Designing a minibinder against carbon storage regulator

The target is carbon storage regulator, with this sequence: MGWIRKESALLVLSRKTGESLLINDFQVTVGWIRFNKVQLVVSGVGDMLPVKQMLYMNEKIKVTTEIEIVVVNIRDEKVRVGITAPPGTAIQRL

The starting minibinder is: GERVRITVLPEPDEDPAEEAEIVLDFMRRQAEIISRERGGTYYFELLRLEFANGTIFELEELKQ

Here is the predicted structure of the unmutated complex.
Amino acid sequence: MGWIRKESALLVLSRKTGESLLINDFQVTVGWIRFNKVQLVVSGVGDMLPVKQMLYMNEKIKVTTEIEIVVVNIRDEKVRVGITAPPGTAIQRL
Amino acid sequence: GERVRITVLPEPDEDPAEEAEIVLDFMRRQAEIISRERGGTYYFELLRLEFANGTIFELEELKQ
Repeated sequence: MGWIRKESALLVLSRKTGESLLINDFQVTVGWIRFNKVQLVVSGVGDMLPVKQMLYMNEKIKVTTEIEIVVVNIRDEKVRVGITAPPGTAIQRL
Repeated sequence: GERVRITVLPEPDEDPAEEAEIVLDFMRRQAEIISRERGGTYYFELLRLEFANGTIFELEELKQ
């Protein structure tokens, strides 16, 4: 192997208000969308209280130390998020 | 610059070409933010934009 360039991987998908993603055992729900900001609600396993976070475009929230969500775009009452996660992480729309 | 591979999972009613432009705009914004934080000029080299339906935008189409 010669020189190895560093590569980053990102998964992008959209959600509307009230819709959710499942990332492993974490549920991420869009609480509300405004023209330049969104509320994401992260629910964990067990009886952990949900974490609500308001994010502007380009801002990030960490679901875990290895899983991060960035707000890619907010338009037409829809938010697009980018997910960075280790290989093998299960990600799906709910 | 930093090389990036992006996968997009569009809804059935979302146009891949429009989604690609949204991602390119995001990448340009990210490069600007990082350049401001680190000083100097920083840019991403988008290697490939892949869609779940098999649509692919190659490096040359994404260098803007």

Every structure and every effect on binding described here comes from computation, with no experiment behind it.

Round 1 makes the binder substitutions Thr7→Tyr + Glu58→Gln and comes out ahead of the starting design in the prediction. On the binder's first strand, Tyr7 does what threonine did, forming backbone hydrogen bonds with target Leu10 and Val12 and resting against Leu11. The third strand becomes more involved: binder Gln58 now meets target Ala90, and its neighbours Ile56 and Phe57 reach target Gln92 and Leu11. That wider footprint may explain the gain, though neither substitution is tested alone. This design becomes the parent, the best so far and the base for further changes.

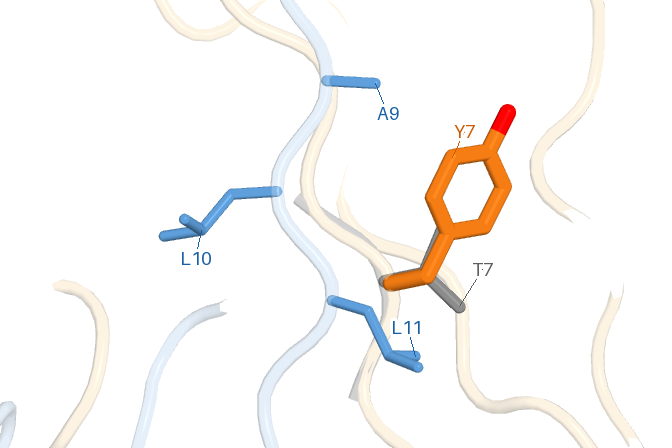
Binder Thr7→Tyr beside target Ala9, Leu10 and Leu11, with the old side chain gray, the new one orange and target residues blue. Only one of the repeated predictions is pictured each time, with dashes for its possible hydrogen bonds; some don't hold up in repeat predictions, and the text doesn't count them.

Round 2, Glu11→Lys + Glu18→Arg, comes out level with the parent, which stays. In the loop after the binder's first strand, Glu11 formed salt bridges with target Arg15 and Arg93 but sat near the target's negative Glu19. Lysine reverses this, pairing with that glutamate while facing a like charge in Arg15. On the binder's helix, Arg18 lands near the target's positive Arg75. The model seems tolerant of charge reversals here.

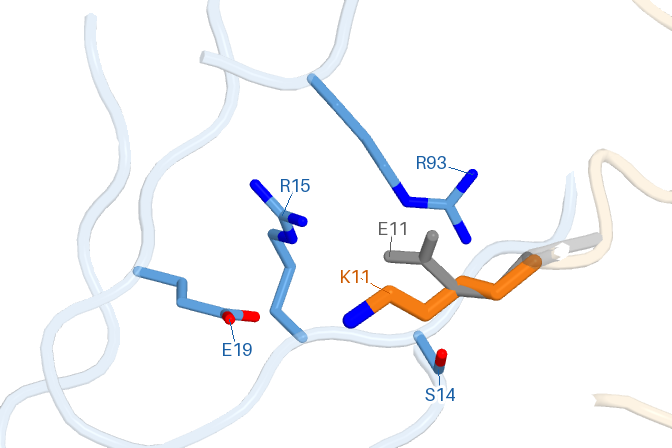
Binder Glu11→Lys with target Ser14, Arg15, Glu19 and Arg93.

In round 3, Glu11→Lys + Ile33→Phe leaves the prediction about where it was. Binder Lys11 forms no salt bridge this time but still lies against target Arg93. On the helix, binder Ile33 touched target Asn58, whereas the larger phenylalanine finds no lasting partner. These losses apparently cost little, and the parent is unchanged.

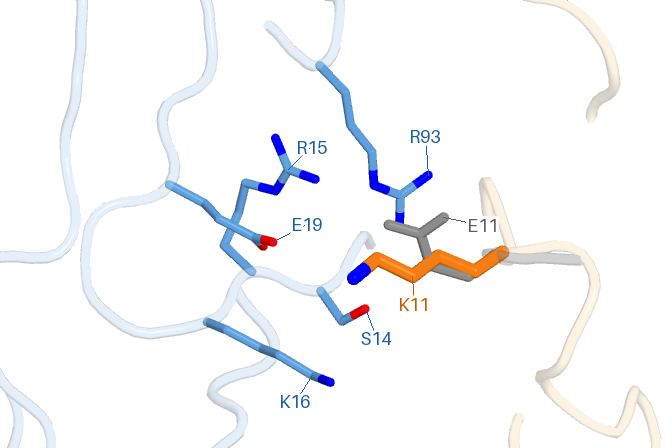
Binder Glu11→Lys among target Ser14, Arg15, Lys16, Glu19 and Arg93.

Round 4 tries Arg3→Lys + Thr55→Gly, and the prediction is a draw, so neither is kept. Early in the first strand, binder Lys3 gives up arginine's salt bridge to target Glu7 but also escapes the like charge of target Arg5. Its backbone bonds to target Lys6 as well as Ser8, so gains and losses may cancel. Binder position 55, on the third strand, only grazes the target with either residue.

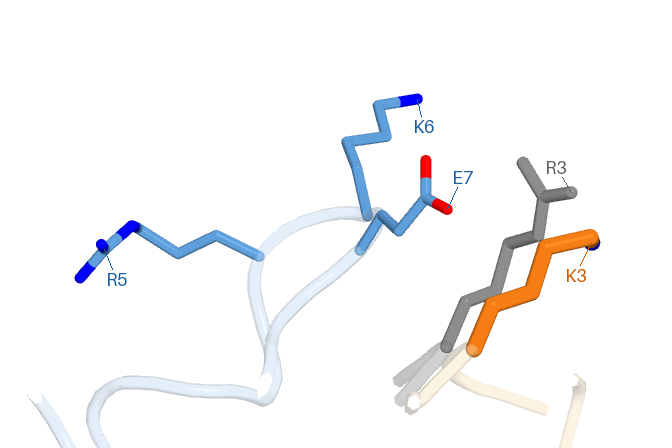
Binder Arg3→Lys next to target Arg5, Lys6 and Glu7.

With Arg3→His + Pro10→Tyr, round 5 comes out far behind the parent in the prediction. Binder His3 keeps the backbone pairing with target Ser8 but loses the salt bridge to Glu7. In the binder's loop, Tyr10 gains a backbone hydrogen bond to target Arg93. The contacts explain little of so large a drop, since the same salt bridge vanished harmlessly in round 4. Proline restricts backbone motion, so one possibility is that removing it loosens the loop.

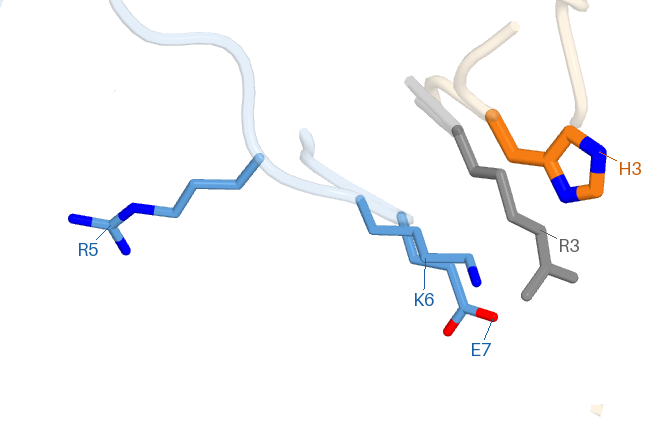
Binder Arg3→His with target Arg5, Lys6 and Glu7.

Round 6 brings Arg3→Tyr + Leu62→Thr and falls behind in the prediction. Binder Tyr3 leans on target Arg5, abandoning Glu7 and the backbone pairing with Ser8. On the third strand, binder Leu62 covered target Glu7, Ser8 and Ala9, none of which the shorter, more polar threonine holds. The binder shifts, and its Phe57 loses a backbone bond to target Ile91. Both substitutions weaken contact with the same target strand, and either could be responsible.

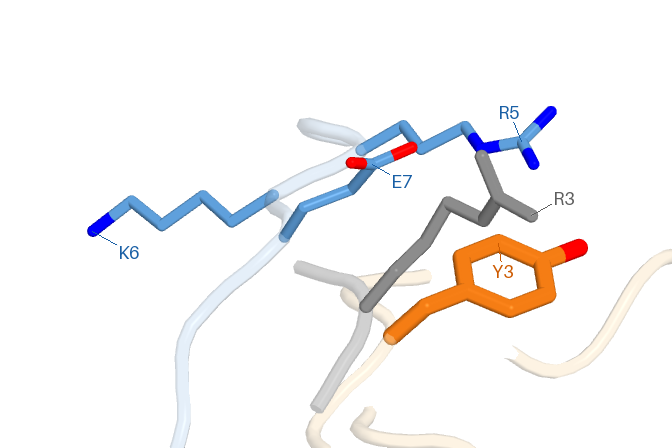
Binder Arg3→Tyr alongside target Arg5, Lys6 and Glu7.

Glu11→Val + Gln30→Phe, in round 7, lands far behind in the prediction. In the parent, binder Glu11 pairs with target Arg15 and Arg93, while Gln30 on the binder's helix just brushes target Asn58 and Lys60. Hydrophobic side chains may be a poor match for these polar surroundings, but the model cannot place this variant reliably, so there are no new contacts to test that idea against.

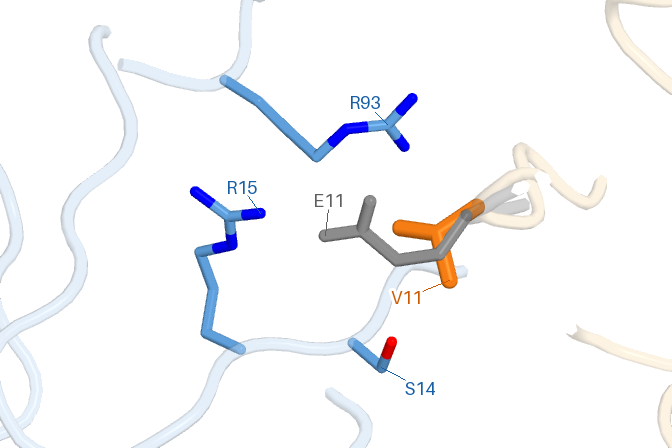
Binder Glu11→Val with target Ser14, Arg15 and Arg93.

Round 8 combines Val4→Gly + Phe57→Ile, and the prediction puts it behind the parent. Binder Phe57 lay against target Leu11 and paired its backbone with target Ile91; isoleucine does neither, and the binder moves. Binder Val4 had only a glancing contact with target Ser8, but valine favors a strand conformation and glycine is much more flexible. A looser first strand and a lost third-strand anchor are both plausible causes.

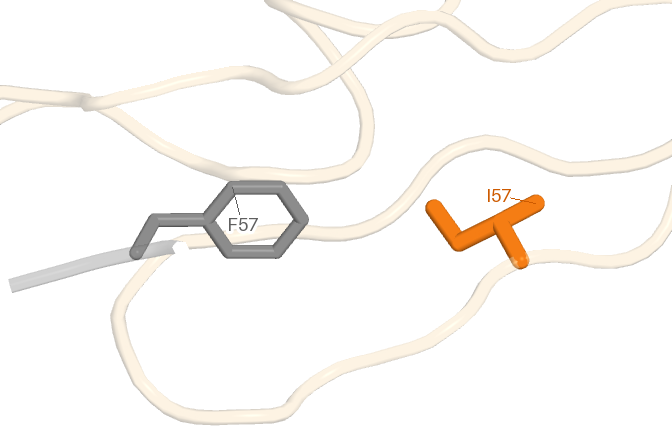
Binder Phe57→Ile, with the old binder laid onto the new pose and no target residue near enough to draw.

Round 9 introduces Glu11→Lys + Glu60→Phe and comes out far ahead in the prediction. The substituted residues' own contacts do not explain it. Binder Lys11 loses the salt bridges to target Arg15 and Arg93, though it still rests on the latter. On the third strand, binder Glu60 skimmed target Pro87, and Phe60 has no steady partner.

The binder does settle differently, bringing its Val4 against target Ile4 and Ser8, and its Arg5 against target Ala9. A better seated first strand may be the benefit. Lys11 brought no gain with other partners in rounds 2 and 3, but Phe60 is never tried alone, so the credit stays with the pair. Both are carried into the new parent.

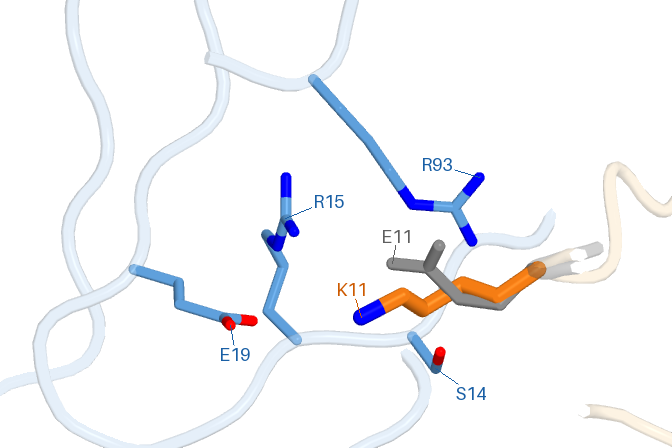
Binder Glu11→Lys beside target Ser14, Arg15, Glu19 and Arg93.

In round 10, Glu2→Tyr + Phe26→Asp trails the new parent in the prediction. At the start of the first strand, binder Tyr2 spreads over target Arg5 through Ser8, where glutamate made hardly any contact. On the helix, binder Phe26 covered a hydrophobic patch of target Trp3, Leu10, Val70 and Val72, and aspartate reaches only Val72. Putting a small, charged group on that greasy surface probably costs more than the tyrosine returns.

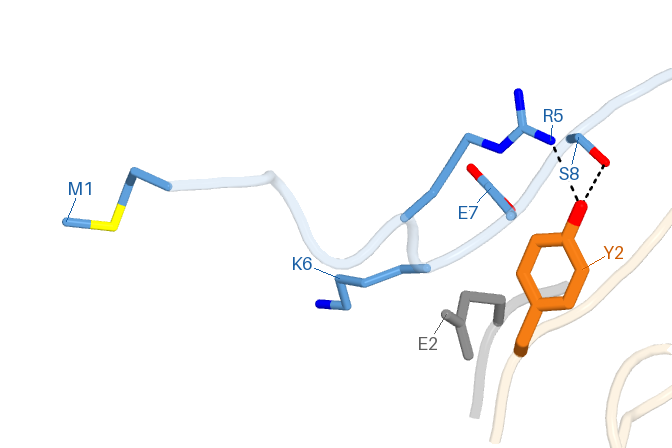
Binder Glu2→Tyr with target Met1, Arg5, Lys6, Glu7 and Ser8.

Round 11 makes Tyr7→Phe + Glu19→Asp, and the design drops far behind in the prediction. Binder Asp19, on the helix, preserves the salt bridge to target Arg80. The backbone of binder Phe7, however, pairs with target Ser8 and Leu10 instead of Leu10 and Val12, a slip of two residues along the strand. That change of register may explain the loss, although the contacts do not show why such conservative substitutions would cause it.

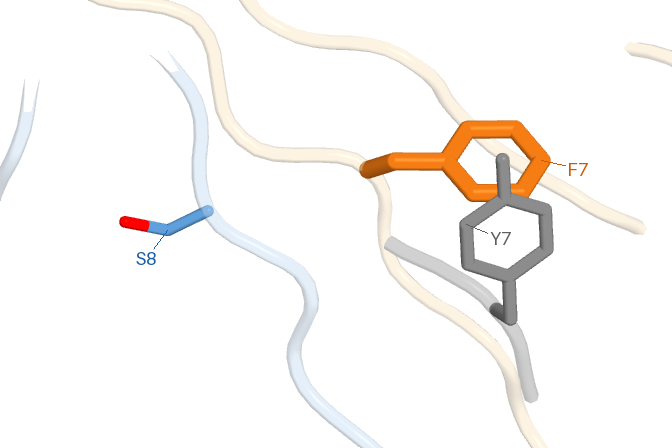
Binder Tyr7→Phe near target Ser8, with the old binder laid onto the new pose.

For round 12, Pro10→Tyr + Glu37→Met comes out behind in the prediction. Binder Pro10 only grazed target Arg93, whereas tyrosine lies against target Val12 and hydrogen bonds to Arg80. Late in the helix, binder Met37 touches target Met1 but cannot keep glutamate's hydrogen bond to its backbone. The binder shifts, and its Tyr7 pairs with target Ser8, again suggesting a slipped strand. Both designs carrying Tyr10 fall behind, which fits a structural role for proline without proving it.

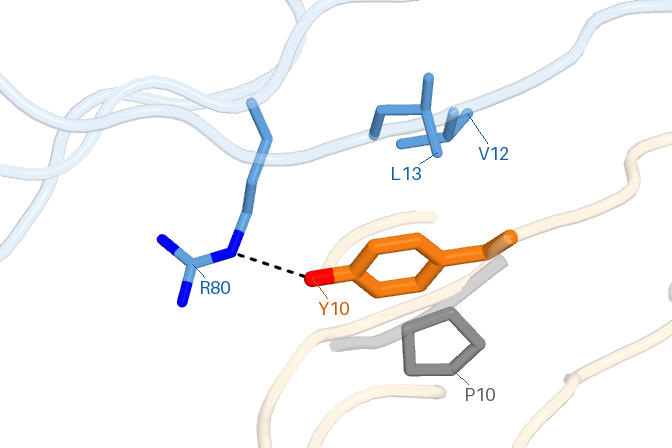
Binder Pro10→Tyr with target Val12, Leu13 and Arg80, the old binder overlaid on the new pose.

Round 13, Arg3→Gln + Ile6→Phe, ties with the parent in the prediction and is not kept. Binder Gln3 loses the backbone bond to target Ser8. Further along the strand, binder Phe6 extends isoleucine's contact with target Leu10 to include Val12, while binder Phe26 loses touch with Leu10. The added ring may simply redistribute packing over the same hydrophobic patch.

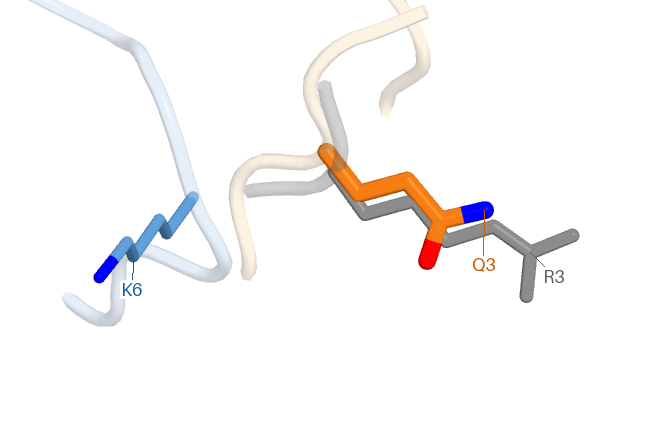
Binder Arg3→Gln next to target Lys6.

Gln30→Glu + Glu37→Asp, in round 14, makes no real difference to the prediction, and the parent stands. Binder Glu30 keeps the hydrogen bond to target Asn58 and trades its contact with target Trp3 for a salt bridge to Lys60. The shorter binder Asp37 no longer reaches the backbone of target Met1. The new charge pair may offset what is lost.

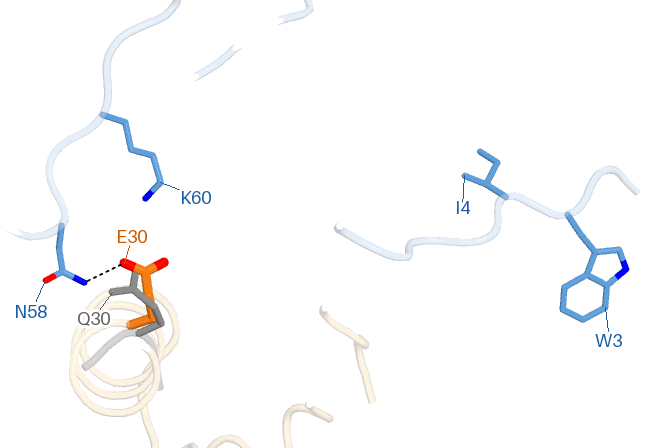
Binder Gln30→Glu among target Trp3, Ile4, Asn58 and Lys60.

Round 15 tests Leu9→Lys + Arg29→Leu and finishes even in the prediction, leaving the parent in place. Late in the first strand, binder Lys9 retains leucine's backbone bonds to target Val12 and Arg93 and its packing against Leu11 and Leu13, presumably through lysine's long hydrocarbon stem. On the helix, binder Leu29 still lies against target Met57 and Asn58, but lacks arginine's hydrogen bonds to Asn58 and the Val72 backbone. Packing seems to matter more than charge at both positions.

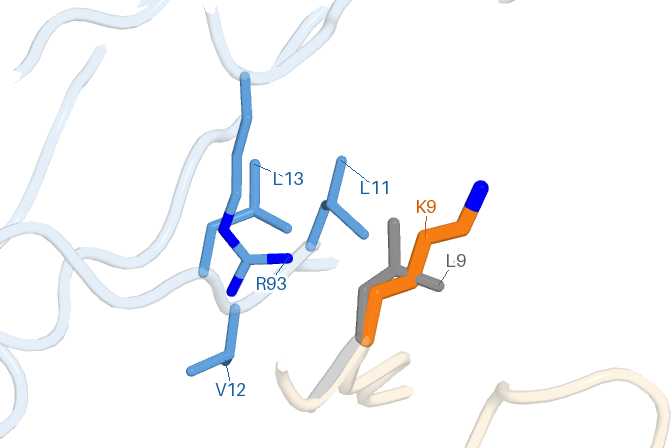
Binder Leu9→Lys with target Leu11, Val12, Leu13 and Arg93.

In round 16, Arg3→Asn + Phe26→Val comes out far behind in the prediction. Binder Asn3 keeps its backbone pairing with target Ser8 and adds a hydrogen bond to Glu7. Binder Val26 still touches target Trp3 and Val72 but falls short of Leu10 and Val70, and the first strand loses some packing too. Together with round 10, this suggests that position 26 needs size as well as hydrophobicity, though neither round isolates it.

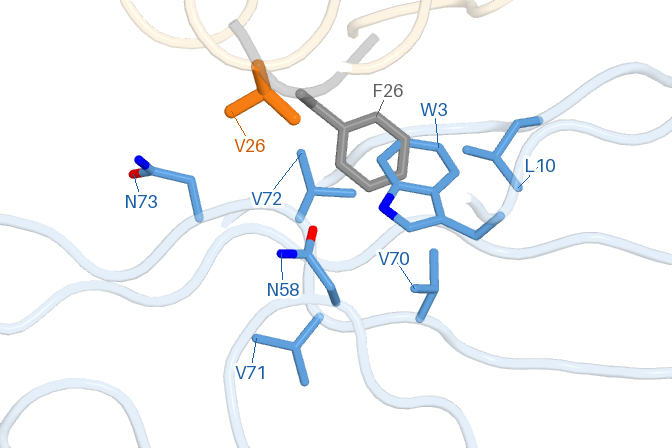
Binder Phe26→Val with target Trp3, Leu10, Asn58 and Val70 through Asn73.

Round 17 pairs Ile22→Met + Phe26→Tyr, and the prediction holds steady, so the parent remains. On the helix, binder Met22 lies against target Asn73 and Arg80 just as isoleucine did. Binder Tyr26 keeps target Leu10 and Val72 while letting go of Trp3 and Val70. Unlike aspartate and valine, tyrosine preserves a large aromatic ring, which may be why it is tolerated.

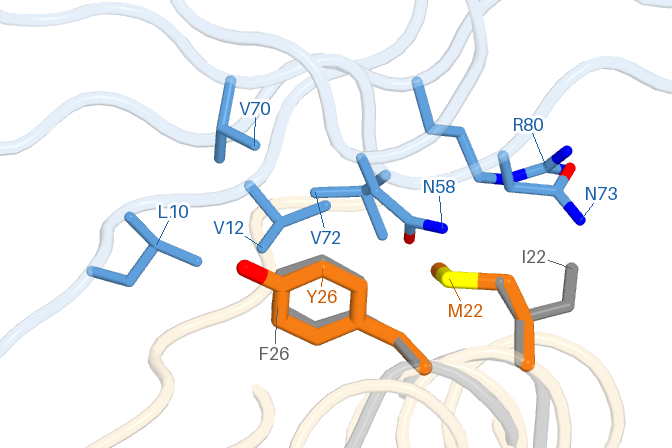
Binder Ile22→Met + Phe26→Tyr with target Leu10, Val12, Asn58, Val70, Val72, Asn73 and Arg80.

With Arg3→Met + Glu14→Gln, round 18 comes out level in the prediction and is not carried forward. Binder Met3 maintains the backbone bond to target Ser8. In the loop, binder Gln14 keeps the hydrogen bond to target Ser14 but, being neutral, loses the salt bridges to target Lys78 and Arg80. Those charge pairs appear dispensable in this setting.

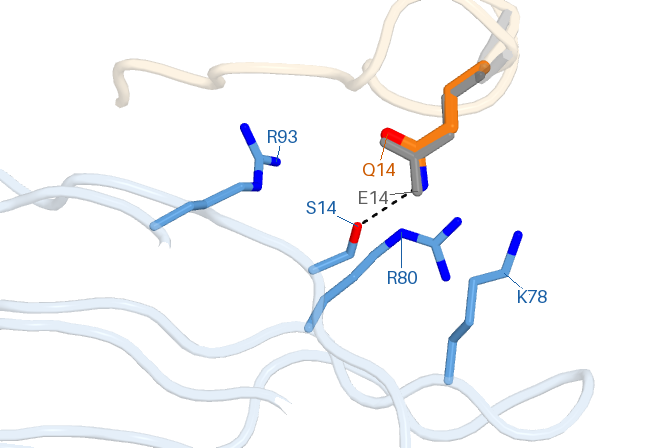
Binder Glu14→Gln beside target Ser14, Lys78, Arg80 and Arg93.

The best design overall is the parent from round 9, carrying Thr7→Tyr + Glu11→Lys + Glu58→Gln + Glu60→Phe. It comes out far ahead of the start in the prediction, and its interface is modelled with confidence. Its sequence is: GERVRIYVLPKPDEDPAEEAEIVLDFMRRQAEIISRERGGTYYFELLRLEFANGTIFQLFELKQ

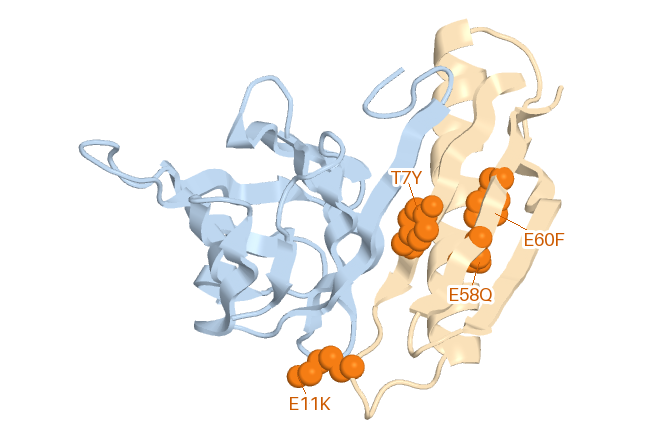
The whole final complex, with the target pale blue, the binder pale orange and the side chains that differ from the start as orange spheres.

Against this target, the predictions favor a binder strand that pairs with the target's strand in a particular register: the backbones of binder positions 3, 5, 7 and 9 against target Ser8, Leu10 and Val12. Hydrophobic side chains at binder positions 4, 6 and 8 add packing, and position 9 suits a side chain long enough to lie over target Leu11 and Leu13, whether leucine or lysine. The third-strand contacts gained in round 1 are absent from the final interface, so they do not appear essential.

On the binder's helix, the predictions favor a large aromatic residue at position 26, facing the hydrophobic patch around target Leu10 and Val72. Sizeable side chains at binder positions 22 and 29 pack on either side, and a polar one at position 30 hydrogen bonds to target Asn58. Binder Glu14, Glu18 and Glu19 complement target Arg75, Lys78 and Arg80, but charge looks negotiable at binder positions 11, 14 and 18.

Because the substitutions always come in pairs, the cautions are inferences. The predictions disfavor designs that shrink binder position 26, replace Pro10 with tyrosine, put glycine in the first strand or turn positions 11 and 30 hydrophobic together. They also disfavor designs whose strand slips out of register, even when the substitutions look conservative.